Q: The target is a bacterial polyhydroxyalkanoic acid system protein: MAIDVIKTHGKTLEEAQKVADDLARDLADKFAVNYGWDGDTIVFERMGVHGEIDVNSEVVHVRAQLGFLLSYLEPAVEREVNRYLDEHFA

The starting nanobody, numbered sequentially along its chain, is: QLQLVESGGGLVQAGGSMRLSCAASGFTSIYLMGWHRQAPGKQRELVAKIADDITYYDDSVKGRFTISRDNTKNTVYLQMNSLKVEDTAVYYCAARIIIGGRAPRYWGQGTQVTVSS

Predicted structure:
Amino acid sequence: MAIDVIKTHGKTLEEAQKVADDLARDLADKFAVNYGWDGDTIVFERMGVHGEIDVNSEVVHVRAQLGFLLSYLEPAVEREVNRYLDEHFA
Amino acid sequence: QLQLVESGGGLVQAGGSMRLSCAASGFTSIYLMGWHRQAPGKQRELVAKIADDITYYDDSVKGRFTISRDNTKNTVYLQMNSLKVEDTAVYYCAARIIIGGRAPRYWGQGTQVTVSS
């Protein structure tokens, strides 16, 4: 698991899901991926990318893997995820 | 119209090998496929999943099981080596698509794998 970031938050589940959806949209736009919800989980998919954001009333947990051809982007993706989580879930 | 059909299960002795197949039909695009299993008296658990060249394995099967996909046949495989009695379960194929802001998951009917000592 190449990217695995967890952040505690003091938001309601509804508020956390809204912030997570905004994060997902920003990541999707920046990295040209599709996303969709399954329950309290956001799933990201495209050729060479698989990722999930799990949201509950205590934490948000971002996990992502990049395929071989895109693995050079892992530091940039991890940096953006941490920045977004610190900015929006603080 | 969307169907996942598992095959290849059966009885095998511990230490043996078995290959499961799952054929998908009716899908225009599948991003993620995988295998789950449910042992008697336990909840269904993820075994392995594959998206493009990205694979994941549960720690209990890592090094023994290999997931692979043949996109030309719309088929996913699970090669199971060094089988243990603890691997006995019904194995279910799963596929996930992303459509209309949702990521629904579809399941096959399952195939029984029984490992005897």

A: Every structure and binding outcome here is a prediction, with no measurement behind it.

Q: Could G101L with R102A cost the binder some of its grip on the target?

A: Yes, the predicted grip loosens. In the binder's CDR3, Gly101 forms a backbone-to-backbone hydrogen bond with target Trp37, while Arg102 only grazes target Gly36 and Trp37. The variant cannot be placed reliably, and neither change can be singled out. The starting design remains the incumbent.

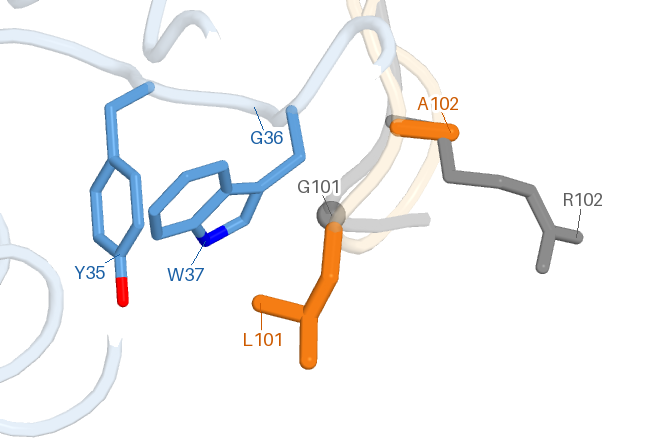
G101L and R102A near target Tyr35, Gly36 and Trp37, with old side chains gray, new ones orange and target residues blue. Throughout, dashed lines are the polar contacts of just the one model drawn; the discussion ignores those that don't recur across predictions.

Q: How should I30S with L32E be ranked against the incumbent?

A: Above it in predicted binding, so both CDR1 changes carry forward. Neither residue at binder position 30 holds a steady contact. Leu32 rests against target His50, whereas Glu32 sits near the like-charged target Glu52, and binder Tyr31 stops packing against target Glu45. These contacts do not explain the gain.

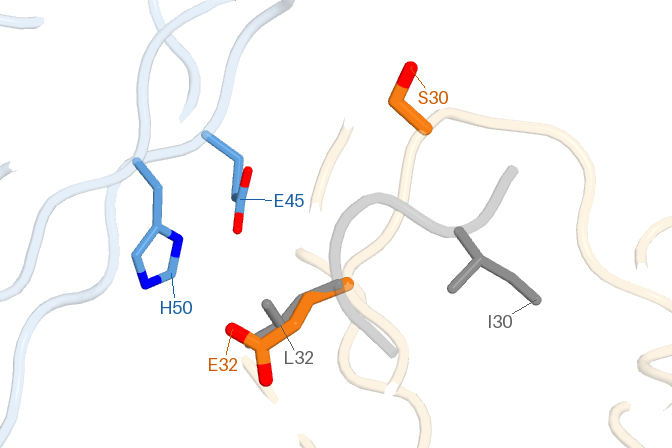
I30S and L32E, with target Glu45 and His50.

Q: Quick sanity check on A51S: gain, loss, or wash?

A: A predicted gain, and the new incumbent. In CDR2, Ala51 hardly reaches target Glu45, but Ser51 hydrogen-bonds to it. The hydroxyl probably gives that carboxylate a partner while adding little bulk.

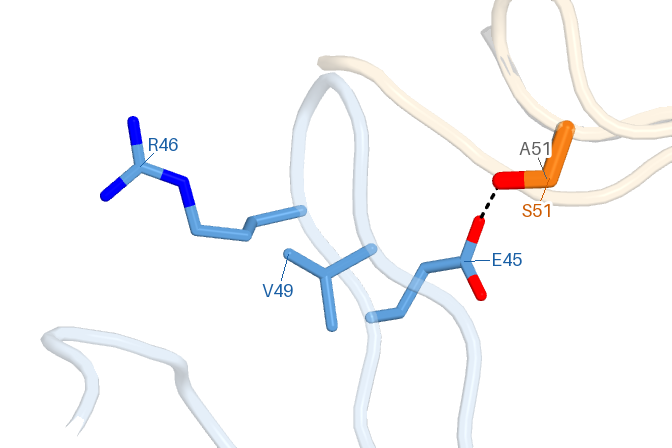
A51S beside target Glu45, Arg46 and Val49.

Q: Could S51R with R96K loosen the binder's hold?

A: Yes, the modelled hold is far weaker. Binder Ser51 bonds to target Glu45, and Arg96 in CDR3 forms a salt bridge with target Asp38 and lies against Val43. No dependable pose emerges for the variant. Arginine may crowd position 51, or lysine may lack the reach needed at 96, but the pair cannot be separated.

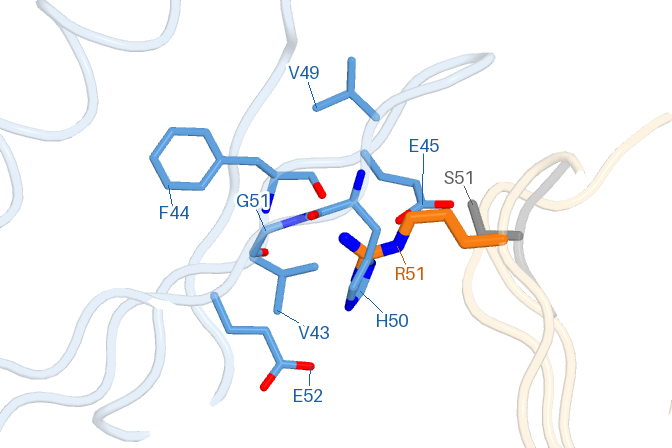
S51R laid onto the earlier design's pose, near target Glu45, His50 and Glu52.

Q: Where does I54L with R102H rank?

A: Far below the incumbent in predicted binding. Ile54 in CDR2 nestles against target Val49, His50, Gln65, Leu66 and Gly67. Leucine loses Leu66 and Gly67, and neighboring binder Asp53 loses its packing against target Gly67 and its hydrogen bond to the Phe68 backbone. Binder His102 skims the target much as arginine does. Leucine's different branching may fit poorly, though either change could be responsible.

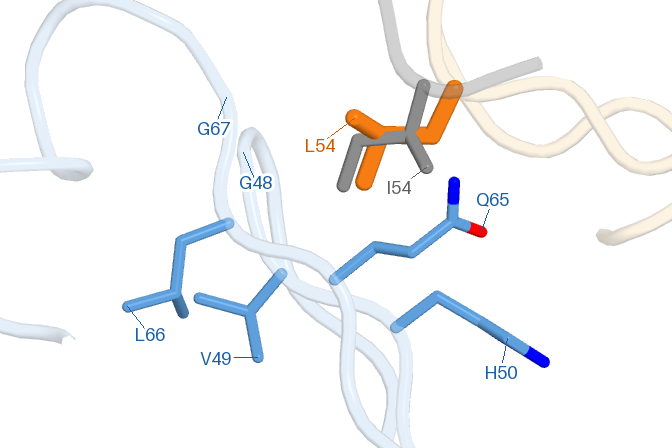
I54L among target Val49, His50, Gln65, Leu66 and Gly67.

Q: Is D52S a gain, a loss, or a wash?

A: A computed wash, so the incumbent keeps Asp52. This CDR2 residue leans on target Met47 and hydrogen-bonds to the Gly48 backbone. Serine keeps the bond without the packing, which suggests that the bond matters more.

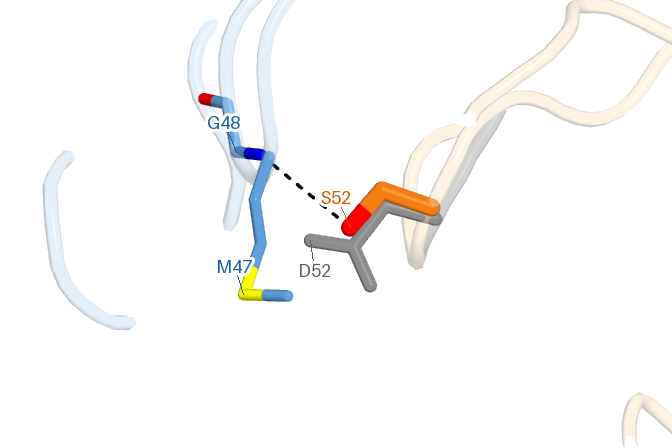
D52S beside target Met47 and Gly48.

Q: Could I54F cost the binder some grip?

A: Yes, the grip is expected to weaken. Phenylalanine keeps isoleucine's partners and adds target Gly48, and binder Arg96 gains a salt bridge to target Glu52. However, binder Asp53 again lets go of target Gly67 and Phe68. The larger ring may fit only at its neighbor's expense.

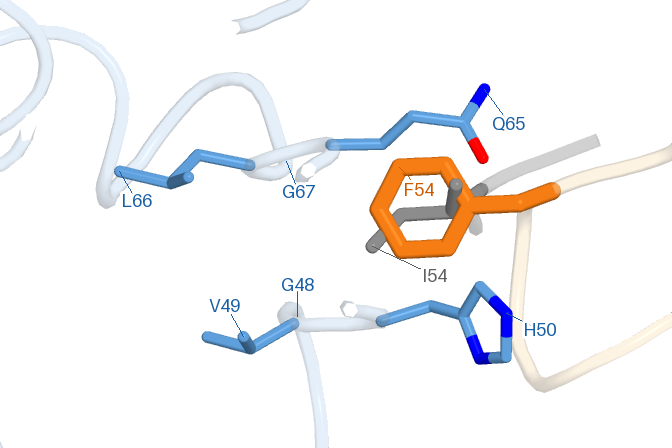
I54F among target Gly48, Val49, His50, Gln65, Leu66 and Gly67.

Q: How does D52L compare with the incumbent?

A: Its predicted binding falls far below. Leucine still touches target Met47, but its side chain cannot hydrogen-bond to Gly48, and binder Asp53 also loses target Gly67 and Phe68. Since serine is tolerated, the polar link from position 52 likely helps seat this loop.

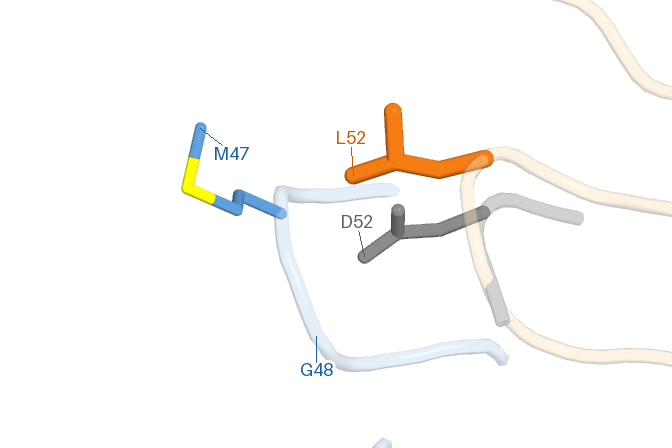
D52L beside target Met47 and Gly48.

Q: A quick check on S51M with R102N: gain, loss, or wash?

A: A large predicted loss. Binder Met51 trades the hydrogen bond to target Glu45 for packing against target His50, which binder Ile54 no longer rests on. Binder Arg96 gains a salt bridge to target Glu52, and Asn102 stays at the fringe. The missing bond may hurt, but so may the missing arginine.

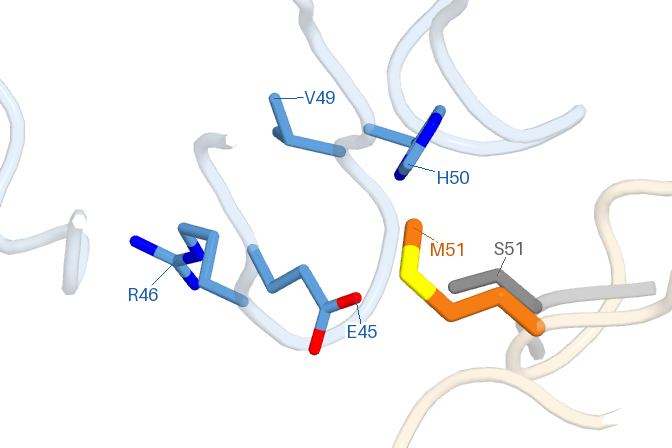
S51M near target Glu45, Arg46, Val49 and His50.

Q: Might Y31S weaken the grip?

A: No, the modelled grip stays about the same, and the incumbent stands. Tyr31 in CDR1 only brushes target Glu45, and serine has no lasting contact. Binder Ser30 now meets target Arg46, and binder Ser51 meets target His50. The ring appears dispensable.

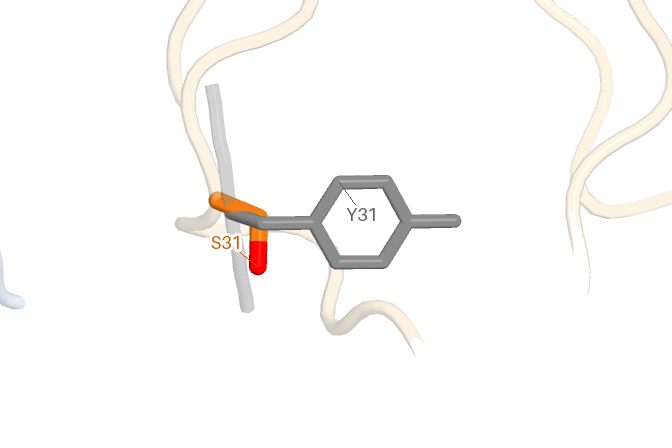
Y31S, with no target residue close enough to be drawn.

Q: How should G101F be ranked?

A: About level with the incumbent in predicted binding, so Gly101 stays. Phenylalanine preserves the backbone bond to target Trp37 and adds packing against Tyr35, while binder Arg96 gains a salt bridge to target Glu52. There seems to be room for a ring, but the extra contacts bring no clear benefit.

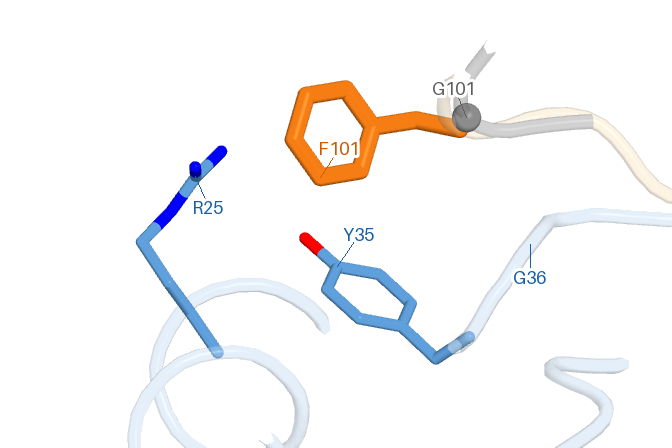
G101F near target Arg25, Tyr35 and Gly36.

Q: Gain, loss, or wash for D53Y?

A: A predicted loss. Tyrosine at this CDR2 position keeps contact with target Gly67 and adds Gly48, but gives up aspartate's hydrogen bond to the target's Phe68 backbone. A compact carboxylate is well suited to accepting a bond from a backbone amide, and ring packing apparently cannot replace it.

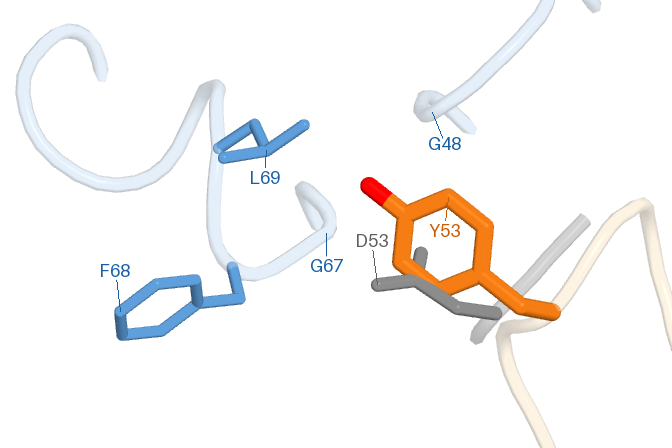
D53Y near target Gly48, Gly67, Phe68 and Leu69.

Q: Could R102F cost the binder some of its hold?

A: Yes, the predicted hold weakens sharply. Both side chains merely skim target Gly36 and Trp37, so the contacts offer no explanation. Because this change comes alone, it also warns that replacing binder Arg102 may contribute to the losses in the earlier paired trials.

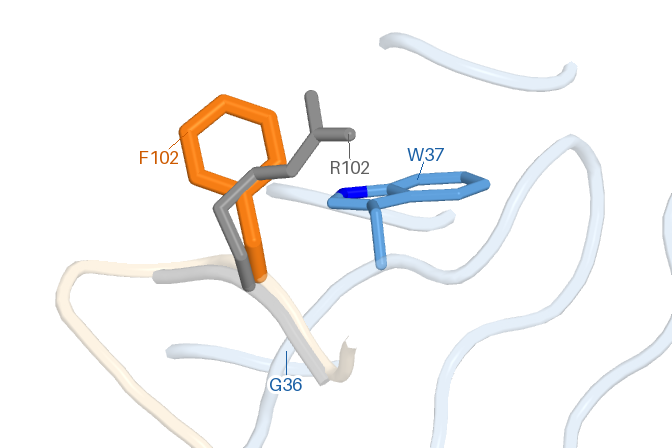
R102F beside target Gly36 and Trp37.

Q: Where does Y31P with I54P stand against the incumbent?

A: Far below it in computed binding. Binder Pro31 grazes target Glu45 as tyrosine does, but Pro54 retains only a faint touch on target Gln65. Binder Ser51 loses its bond to target Glu45, and binder Asp52 and Asp53 lose their packing against target Met47 and Gly67. New contacts, from binder Glu32 and Ser51 to target His50 and from binder Arg96 to target Glu52, do not compensate. Proline restricts the backbone, so either change may distort its loop.

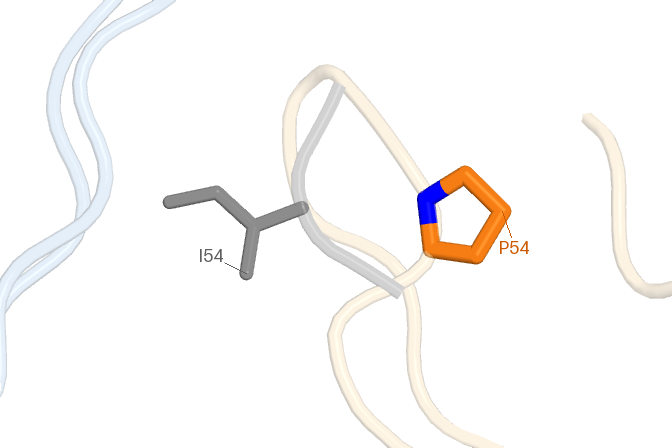
I54P with the old binder laid onto the new pose and no target residue close enough to be drawn.

Q: Does Y31N with E32H come out as a gain, a loss, or a wash?

A: A modelled loss. Both new CDR1 residues hydrogen-bond through their backbones to target Glu45. His32 also removes the like-charge pairing with target Glu52 and lies against target Glu45 and His50, while binder Arg96 adds packing against target Asp38. That all looks favorable, and binder Asp53 slipping off target Gly67 is at most a partial explanation.

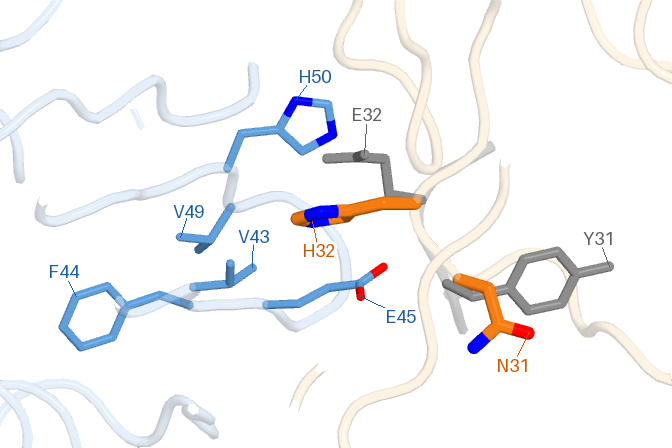
Y31N and E32H near target Phe44, Glu45 and His50.

Q: Could Y56I loosen the grip?

A: No, the predicted grip tightens, and this becomes the incumbent. Tyr56 in CDR2 has no consistent contact, whereas isoleucine settles against target Met1 and His50. Binder Lys49 also gains packing against target His50, as does binder Arg96 against target Asp38. The compact, branched hydrophobe probably fits the methionine and the histidine ring better than tyrosine can.

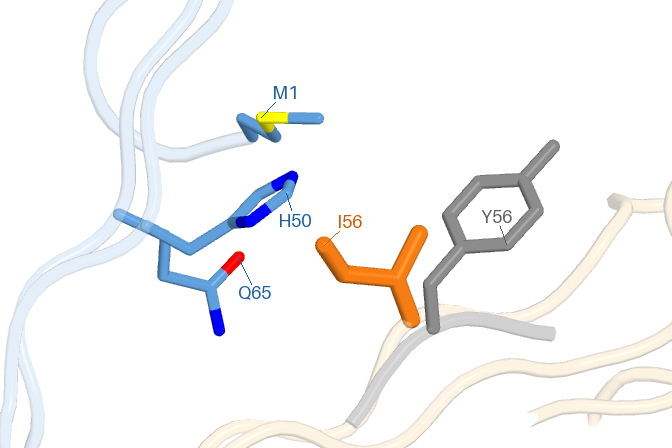
Y56I near target Met1, His50 and Gln65.

Q: How should I54Y be ranked against that incumbent?

A: Far below it in predicted binding. Tyrosine hydrogen-bonds to target His50 and still lies against His50 and Gln65, but abandons target Gly48, Val49, Leu66 and Gly67. Binder Lys49 loses its hold on target His50, and binder Asp52 loses its bond to target Gly48. The long polar ring seems to disrupt more than it supplies.

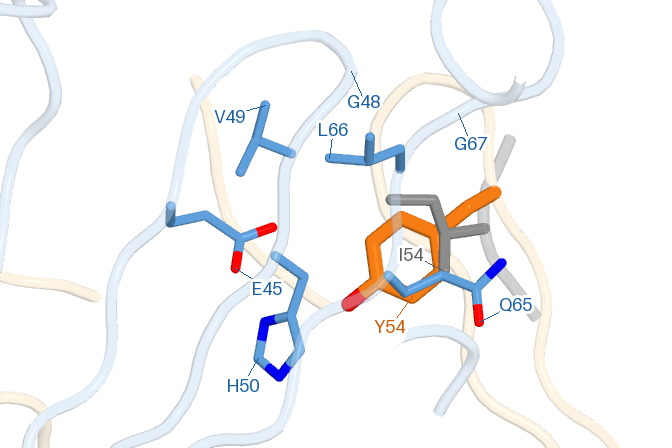
I54Y among target Gly48, Val49, His50, Gln65, Leu66 and Gly67.

Q: Which design is best overall?

A: The one carrying I30S, L32E, A51S and Y56I. It has a confidently modelled interface and is predicted to bind far better than the start: QLQLVESGGGLVQAGGSMRLSCAASGFTSSYEMGWHRQAPGKQRELVAKISDDITIYDDSVKGRFTISRDNTKNTVYLQMNSLKVEDTAVYYCAARIIIGGRAPRYWGQGTQVTVSS

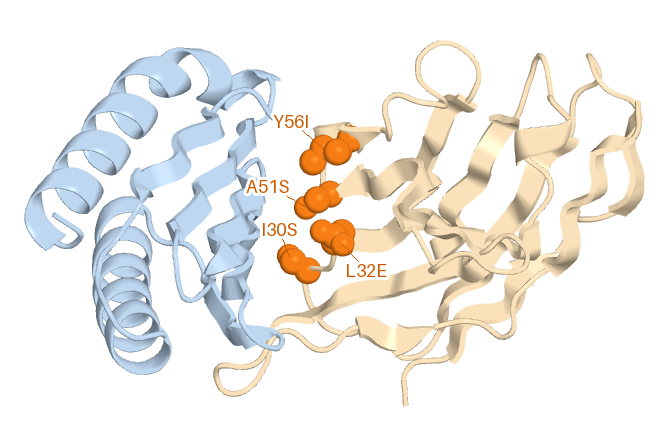
The final complex, with the target pale blue, the binder pale orange and side chains that differ from the start as orange spheres.

Q: What does this target want from a binder?

A: The predictions favor a closely fitted CDR2 with small polar side chains: Ser51 for target Glu45, aspartate or serine at 52 for the target's Gly48 backbone, and Asp53 for its Phe68 backbone. Beside these, they favor isoleucine at 54, spanning target Gly48 to His50 and Gln65 to Gly67, and at 56, against target Met1 and His50.

In the modelled interface, binder Lys49 and Arg96 supply positive charges for target Glu52 and Asp38. Binder Ile98 covers target Asn34, Tyr35, Phe44 and Glu45, and the backbones of binder Gly101 and Ala103 bond to target Trp37, though no trial isolates the worth of these contacts. The predictions also favor keeping binder Arg102 and the pair Ser30 and Glu32, for reasons the contacts leave open.

They argue against aromatic rings at binder positions 53, 54 and 102, and against leucine at 52. Bulky residues at 51 and leucine or proline at 54 are suspect too, although they appear only in paired changes. Above all, they disfavor adding contacts at the cost of CDR2's existing hydrogen bonds.